Researcher: The target is the PEP-CTERM sorting domain-containing protein from Denitrobaculum tricleocarpae.

Target sequence: MKNCKSLLAGLILSFGLTAGVAQAAPIAVTDLDAFNSAIGGAAVTLDTFDTNNFGETSITFESGVVSTRVGVNSGFIPVLDNGVSGSRYRGNVHGGRFNLAELVWTFPVPVVGFIADFSDVGLPIEATISGSGQKFDIADVMGGRDGSFGLLDSMAPFTEIRFSMREGLPASGYLFIDNLRFAAAPSAVSVSEPGTLAILATGLAGFALAGRRRRKMNRRFGF

Starting binder: SNINFKSEEARKKYKEDITELTGMYVNQLSMFKAELRELRNGEVPDISEEEAQKLIRKALKGIADLRNFYLTQKAELIKKYS

Predicted structure:
């Protein structure tokens, strides 16, 4: 049992005192089965990156996700980076004031989450849902440079995520990604039933806490 | 080089800034060179020789643009601290 006073049965998070916080936080996920359980019956799109697409600052995946390189001097991308070849996505991010370059993925519909297979992830590359402010160190969450990584937020469906180098580091890193899955948000009607959303958020929070990273990056499960 | 800095503090800050700028340049150039090897060696799947040559020309233009940016930024750093 975590020492957090769980208001919700089986949940690790303990929240009676901070109104609004319990329902607003994105949750990292590193297991496809946990992702599938958390999204319930939401419609899932799979992108396996089977069609070459590179050479541009902004590209559209077959799934309809738009990947755009942004930032100061973001035009210095190699033509294969921010691109799809060899049945996977290849991206590159840079930190520092002379070549700040980040990758923005825009989903074709609002989503409650995504998950993908990441490999050779640069250290320390962070993922952020735009507007949320919370940053997730991908390799730290996965417990290594290879694994599955995703983000969930059923209470605040999102359209945009950002990959960036940790602020202030003049470093560069790659992202190699395959088997992207994203789950479309239900219609706005489901948002008008707070009790239902509280039950879903409870389930998602439970998975996130069970999978929350331990300080030891050698642990692959549970983050 | 014959740079007359405003002060010892300016010289130290120039050294920090030029080190970061040069590191960015070397790193990005290395990435372009690796890409050129991949394209020239036929290591990019499912593209024609004509497509590969087009991408090689874009990569070479990218290197030229990167070099011009480096030289321009270096000149600005010298101006800032001298």

Modeller: All structures and binding outcomes here are computed, not measured.

Researcher: Is binding lost with Asp46→Gln and Leu55→Phe in the binder?

Modeller: No, it's predicted to be preserved, and the starting design remains the incumbent. Loop position 46 only grazes the target's Asn52 either way. On helix 2, Phe55 rests against the target's Phe54 and Val79 as leucine does, so the larger ring seems to add little.

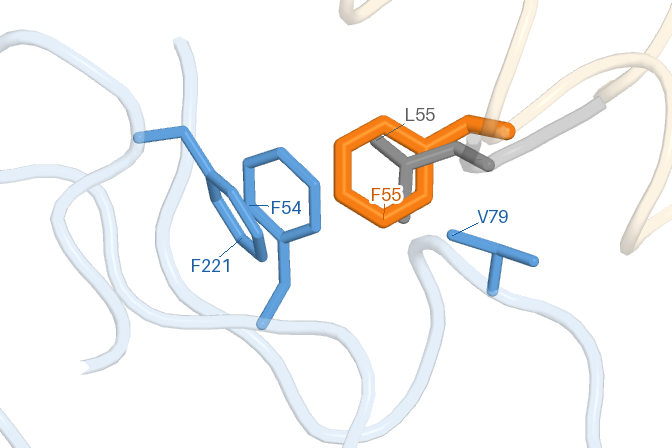
Leu55→Phe near the target's Phe54 and Val79, with the old side chain gray, the new one orange and target residues blue. These views use one predicted model apiece and draw its polar contacts as dashes; the description keeps to bonds found in a majority of the models.

Researcher: Against the incumbent, do Asn27→His and Glu35→Phe improve binding?

Modeller: No, predicted binding declines. Both sit on helix 1. His27 loses asparagine's hydrogen bond to the target's Ser172. Phe35 still touches the target's Val79 and Leu80, but its ring cannot hydrogen-bond to their backbone as glutamate does. The binder also shifts, and either substitution could be responsible.

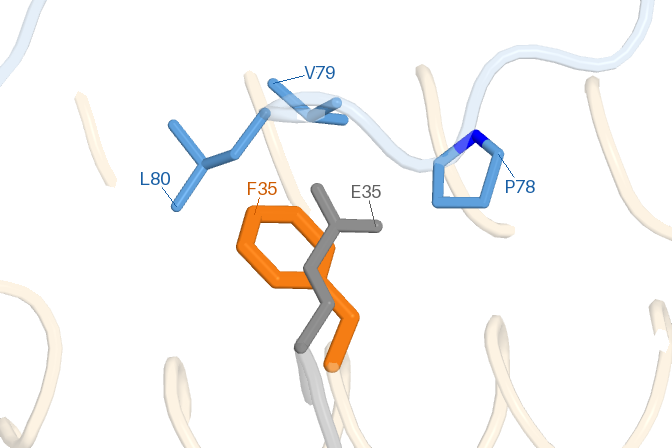
Glu35→Phe beside the target's Pro78, Val79 and Leu80.

Researcher: Is the Met31→Gln mutant worth pursuing?

Modeller: Yes, it's predicted to bind better and becomes the incumbent. Methionine, on helix 1, lies against the target's Asn92, His94 and Tyr174. Glutamine trades that packing for a hydrogen bond to the target's Ser172, and the binder's Phe69 gains contact with the target's Phe98. An amide probably suits these polar strand residues better.

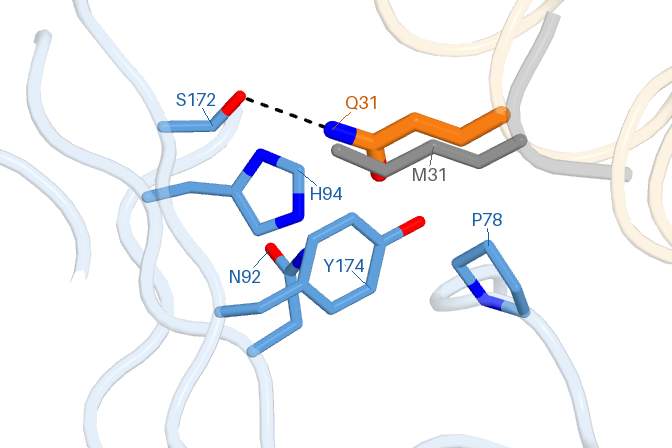
Met31→Gln among the target's Asn92, His94, Ser172 and Tyr174.

Researcher: Is binding lost with Leu21→Glu and Asp46→His?

Modeller: Yes, it's predicted to decline. Glu21, on helix 1, keeps contact with the target's Phe98 and adds a hydrogen bond to its Asn99, while His46 retains a backbone bond to the target's Asn52. But the binder's Glu20 and Phe69 leave Phe98, and its Gln28 loses a hydrogen bond to the target's His94. A charge may be unwelcome against Phe98, though the substitutions aren't separated.

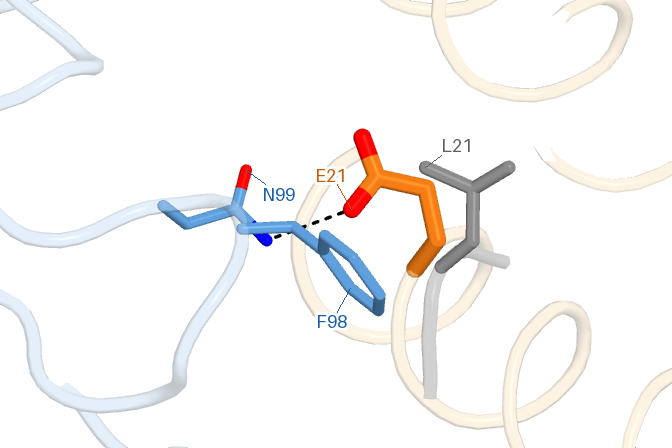
Leu21→Glu near the target's Phe98 and Asn99.

Researcher: Do Glu35→Gln and Leu55→Gln improve on the incumbent?

Modeller: Yes, modelled binding improves, and both carry forward. Gln35 keeps the hydrogen bond to the target's Leu80 backbone, loses the one to Val79 and gains one to Asp81. An amide can donate to that aspartate, whereas glutamate would tend to repel it. Gln55 moves from the target's Phe54 and Val79 onto Leu80. The gain belongs to the pair.

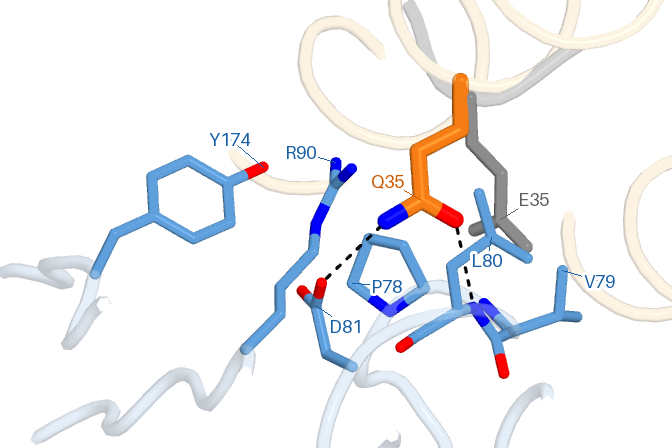
Glu35→Gln beside the target's Pro78, Val79, Leu80 and Asp81.

Researcher: Is the mutant with Leu39→Ala and Phe69→Met worth pursuing?

Modeller: No, it's predicted to bind far worse. Alanine, on helix 1, gives up leucine's contact with the target's Leu80. Met69, on helix 2, keeps the target's Phe76 but loses Asn73 and Phe98. The binder's Gln35 also loses its hydrogen bonds to Leu80 and Asp81. Thinner hydrophobic packing at either site could be the cause.

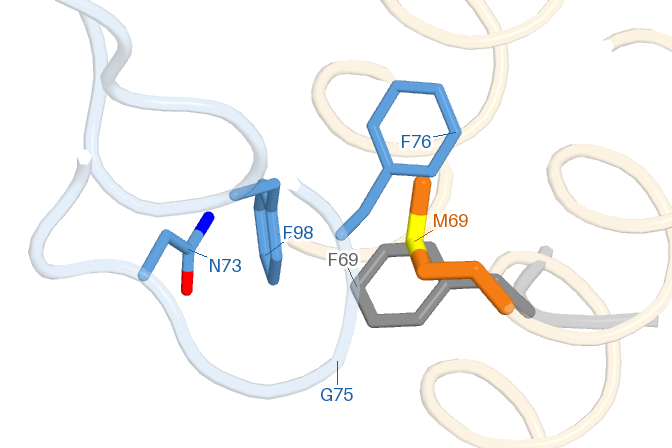
Phe69→Met near the target's Asn73, Phe76 and Phe98.

Researcher: Is binding lost with Glu20→Leu and Pro45→Tyr?

Modeller: Yes, it's expected to weaken. Glu20, on helix 1, forms a salt bridge with the target's Arg97 and touches its Phe98 and Pro170. Leucine keeps only Phe98, and the binder's Lys80 now lies near Arg97, positive against positive. In the loop, Tyr45 meets the target's Gly86 as proline does. The lost charge pairing is the likelier cause, though it isn't isolated.

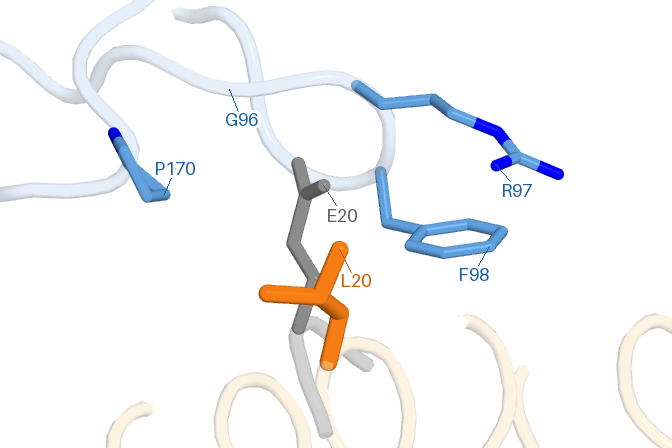
Glu20→Leu near the target's Arg97, Phe98 and Pro170.

Researcher: Compared with the incumbent, is binding improved by Glu20→Arg and Lys58→Arg?

Modeller: No, predicted binding falls sharply. The binder has no reliable placement, so its new contacts can't be read. Arg20 would put a positive charge where glutamate pairs with the target's Arg97, which plausibly repels. Lys58, on helix 2, touches the target's Val79, and this mutant can't show what arginine does there.

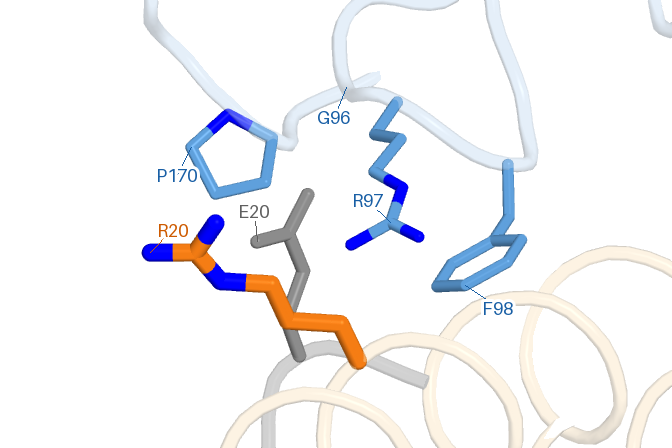
Glu20→Arg with the target's Arg97, Phe98 and Pro170.

Researcher: Is Leu39→Gly worth pursuing?

Modeller: No, it's predicted to bind far worse. Contact with the target's Leu80 disappears, as does the hydrogen bond from the binder's Gln35 to that residue's backbone. Alanine shows the same losses, suggesting that Leu39 helps seat its neighbour. Glycine may also loosen the helix.

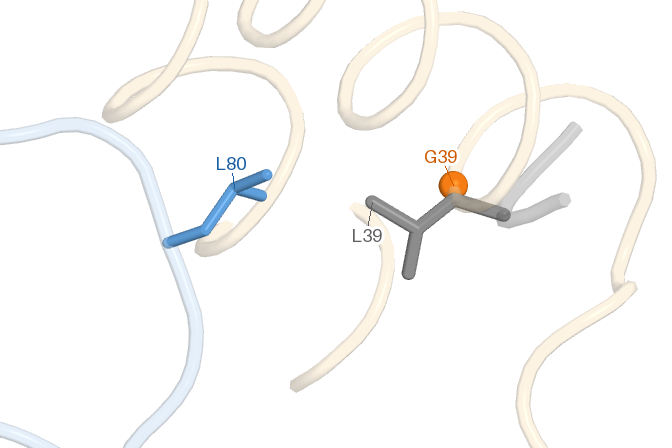
Leu39→Gly opposite the target's Leu80.

Researcher: Is binding lost with Lys58→Arg and Leu71→Ile?

Modeller: No, it's predicted to strengthen, and this mutant becomes the incumbent. Arg58 keeps contact with the target's Val79 and adds a hydrogen bond to its Gly55 backbone, which suits arginine's long reach. Position 71, also on helix 2, has no stable target contact with either residue, though an indirect effect is possible. Since Arg58 is tolerated here, the earlier collapse points to Arg20.

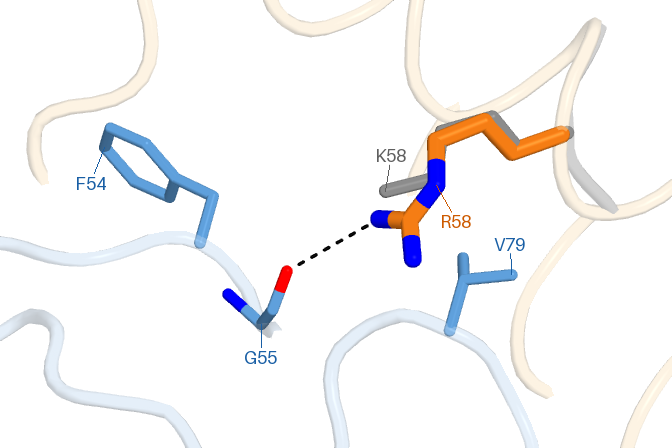
Lys58→Arg near the target's Phe54, Gly55 and Val79.

Researcher: Does Leu39→Phe improve binding over the incumbent?

Modeller: No, computed binding declines steeply. The ring reaches beyond the target's Leu80 to Phe54 and Val79. Farther along the helix, however, the binder's Glu20, Met24 and Asn27 lose contacts with the target's Pro170, His94 and Ser172, respectively. The extra bulk may tilt the helix. With smaller residues also faring badly, leucine's size appears to matter.

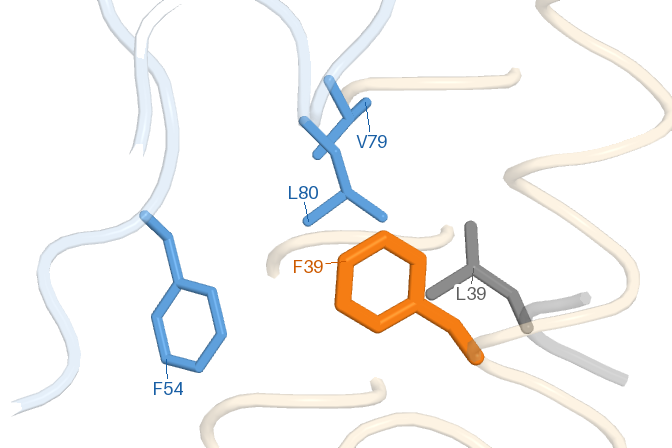
Leu39→Phe beside the target's Phe54, Val79 and Leu80.

Researcher: Is Ile47→Val worth pursuing?

Modeller: No, it's predicted to bind worse. This loop residue still touches the target's Phe54, but the binder's Val44 loses that ring and its Gln55 loses the target's Leu80. Isoleucine's extra carbon may keep this hydrophobic cluster snug.

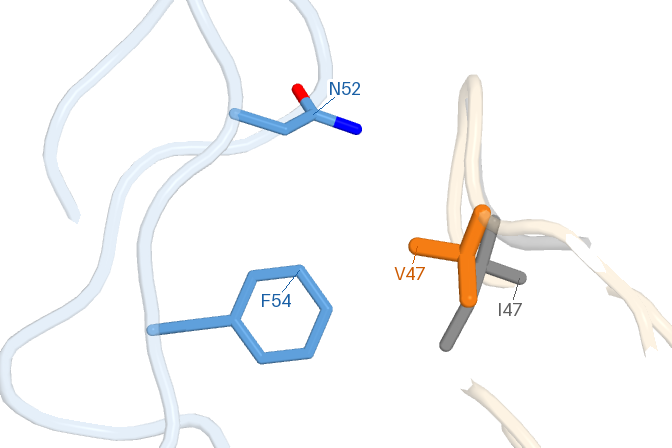
Ile47→Val near the target's Asn52 and Phe54.

Researcher: Is binding lost with Asp46→Asn and Leu77→Tyr?

Modeller: Yes, predicted binding declines. In the incumbent, Asp46 lies against the target's Asn52 and hydrogen-bonds to its Gly86 backbone, whereas Asn46 only bonds to Asn52 through its own backbone. Tyr77, on helix 2, settles onto the target's Phe98, which leucine merely brushes, but the binder's Glu20 loses its bond to the target's Arg97 backbone. The lost bonds may outweigh the new packing, with neither substitution singled out.

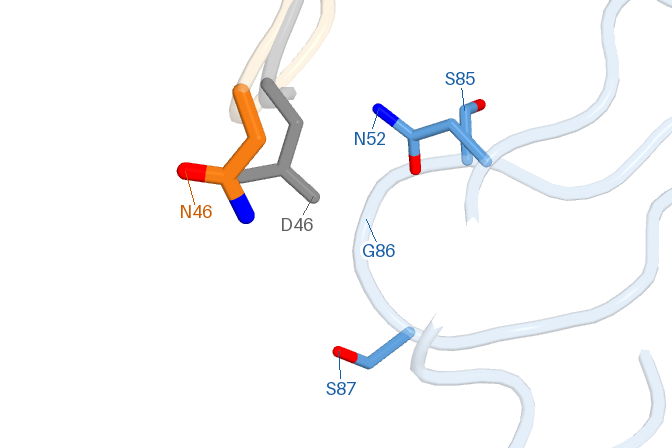
Asp46→Asn near the target's Asn52 and Gly86.

Researcher: Do Leu21→Asn and Met24→Leu improve on the incumbent?

Modeller: No, modelled binding drops heavily. Asn21 still touches the target's Phe98. Leu24, also on helix 1, keeps the target's Asn99 but exchanges His94 for Pro170. These modest changes don't explain so large a drop, although both polar replacements for Leu21 appear in weaker mutants, hinting that Phe98 prefers a nonpolar partner.

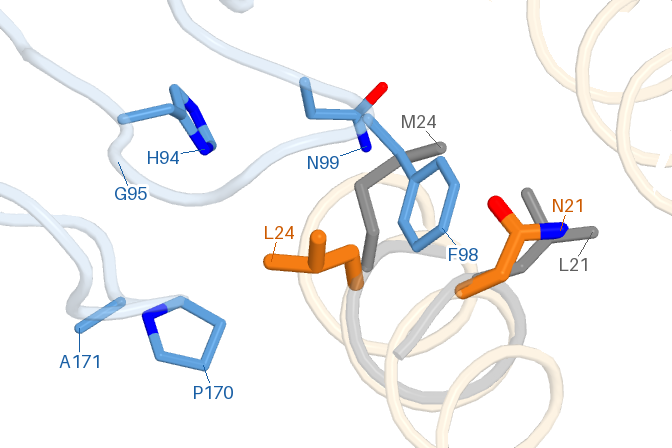
Met24→Leu and Leu21→Asn near the target's His94, Phe98, Asn99 and Pro170.

Researcher: Is the mutant with Gln35→Phe and Ile47→Phe worth pursuing?

Modeller: No, it's predicted to bind far worse. Phe35 touches the target's Pro78 and Val79 but forfeits the incumbent's hydrogen bonds to Val79, Leu80 and Asp81. Phe47 keeps the target's Phe54 and adds Val79, possibly crowding that patch. Either may contribute, but a ring at 35 again removes the partner for the target's backbone.

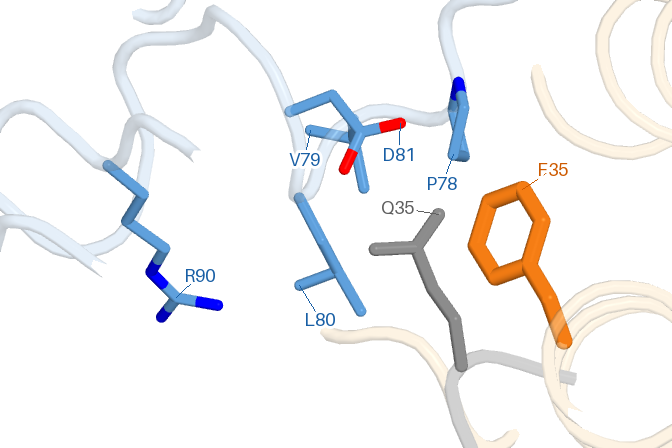
Gln35→Phe beside the target's Pro78, Val79, Leu80 and Asp81.

Researcher: Which design is best overall?

Modeller: The one carrying Met31→Gln, Glu35→Gln, Leu55→Gln, Lys58→Arg and Leu71→Ile. It's predicted to bind far better than the start, with a confidently modelled interface.

Final binder: SNINFKSEEARKKYKEDITELTGMYVNQLSQFKAQLRELRNGEVPDISEEEAQKQIRRALKGIADLRNFYITQKAELIKKYS

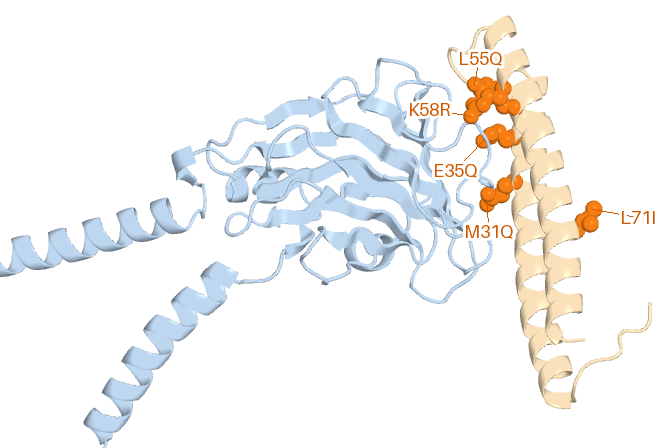
The final complex, with the target pale blue, the binder pale orange and side chains that differ from the start as orange spheres.

Researcher: What does this target want from a binder?

Modeller: The predictions favor hydrogen-bonding side chains along helix 1, flanked by well-fitted hydrophobic ones. The binder's Gln31 reaches the target's Asn92 and Ser172, and its Gln35 engages the target's Val79–Asp81 loop. The binder's Asn27 and Gln28 support them, while its Arg58 reaches the target's Gly55 backbone. An acid is favored at binder position 20, facing the target's Arg97. The binder's Asp17 and Glu38 also form salt bridges, though neither is varied.

For packing, the predictions favor the binder's Leu39 against the target's Leu80 and its Ile47 against the target's Phe54. Less certainly, they favor keeping the binder's Leu21, Met24 and Phe69 around the target's Phe98, His94 and Phe76, respectively.

They argue against shrinking or enlarging binder positions 39 and 47 and, from paired substitutions, against a positive charge at 20, a polar residue at 21 or a ring at 35. Extra contact from a larger side chain is no guarantee of better predicted binding, especially when hydrogen bonds are lost elsewhere.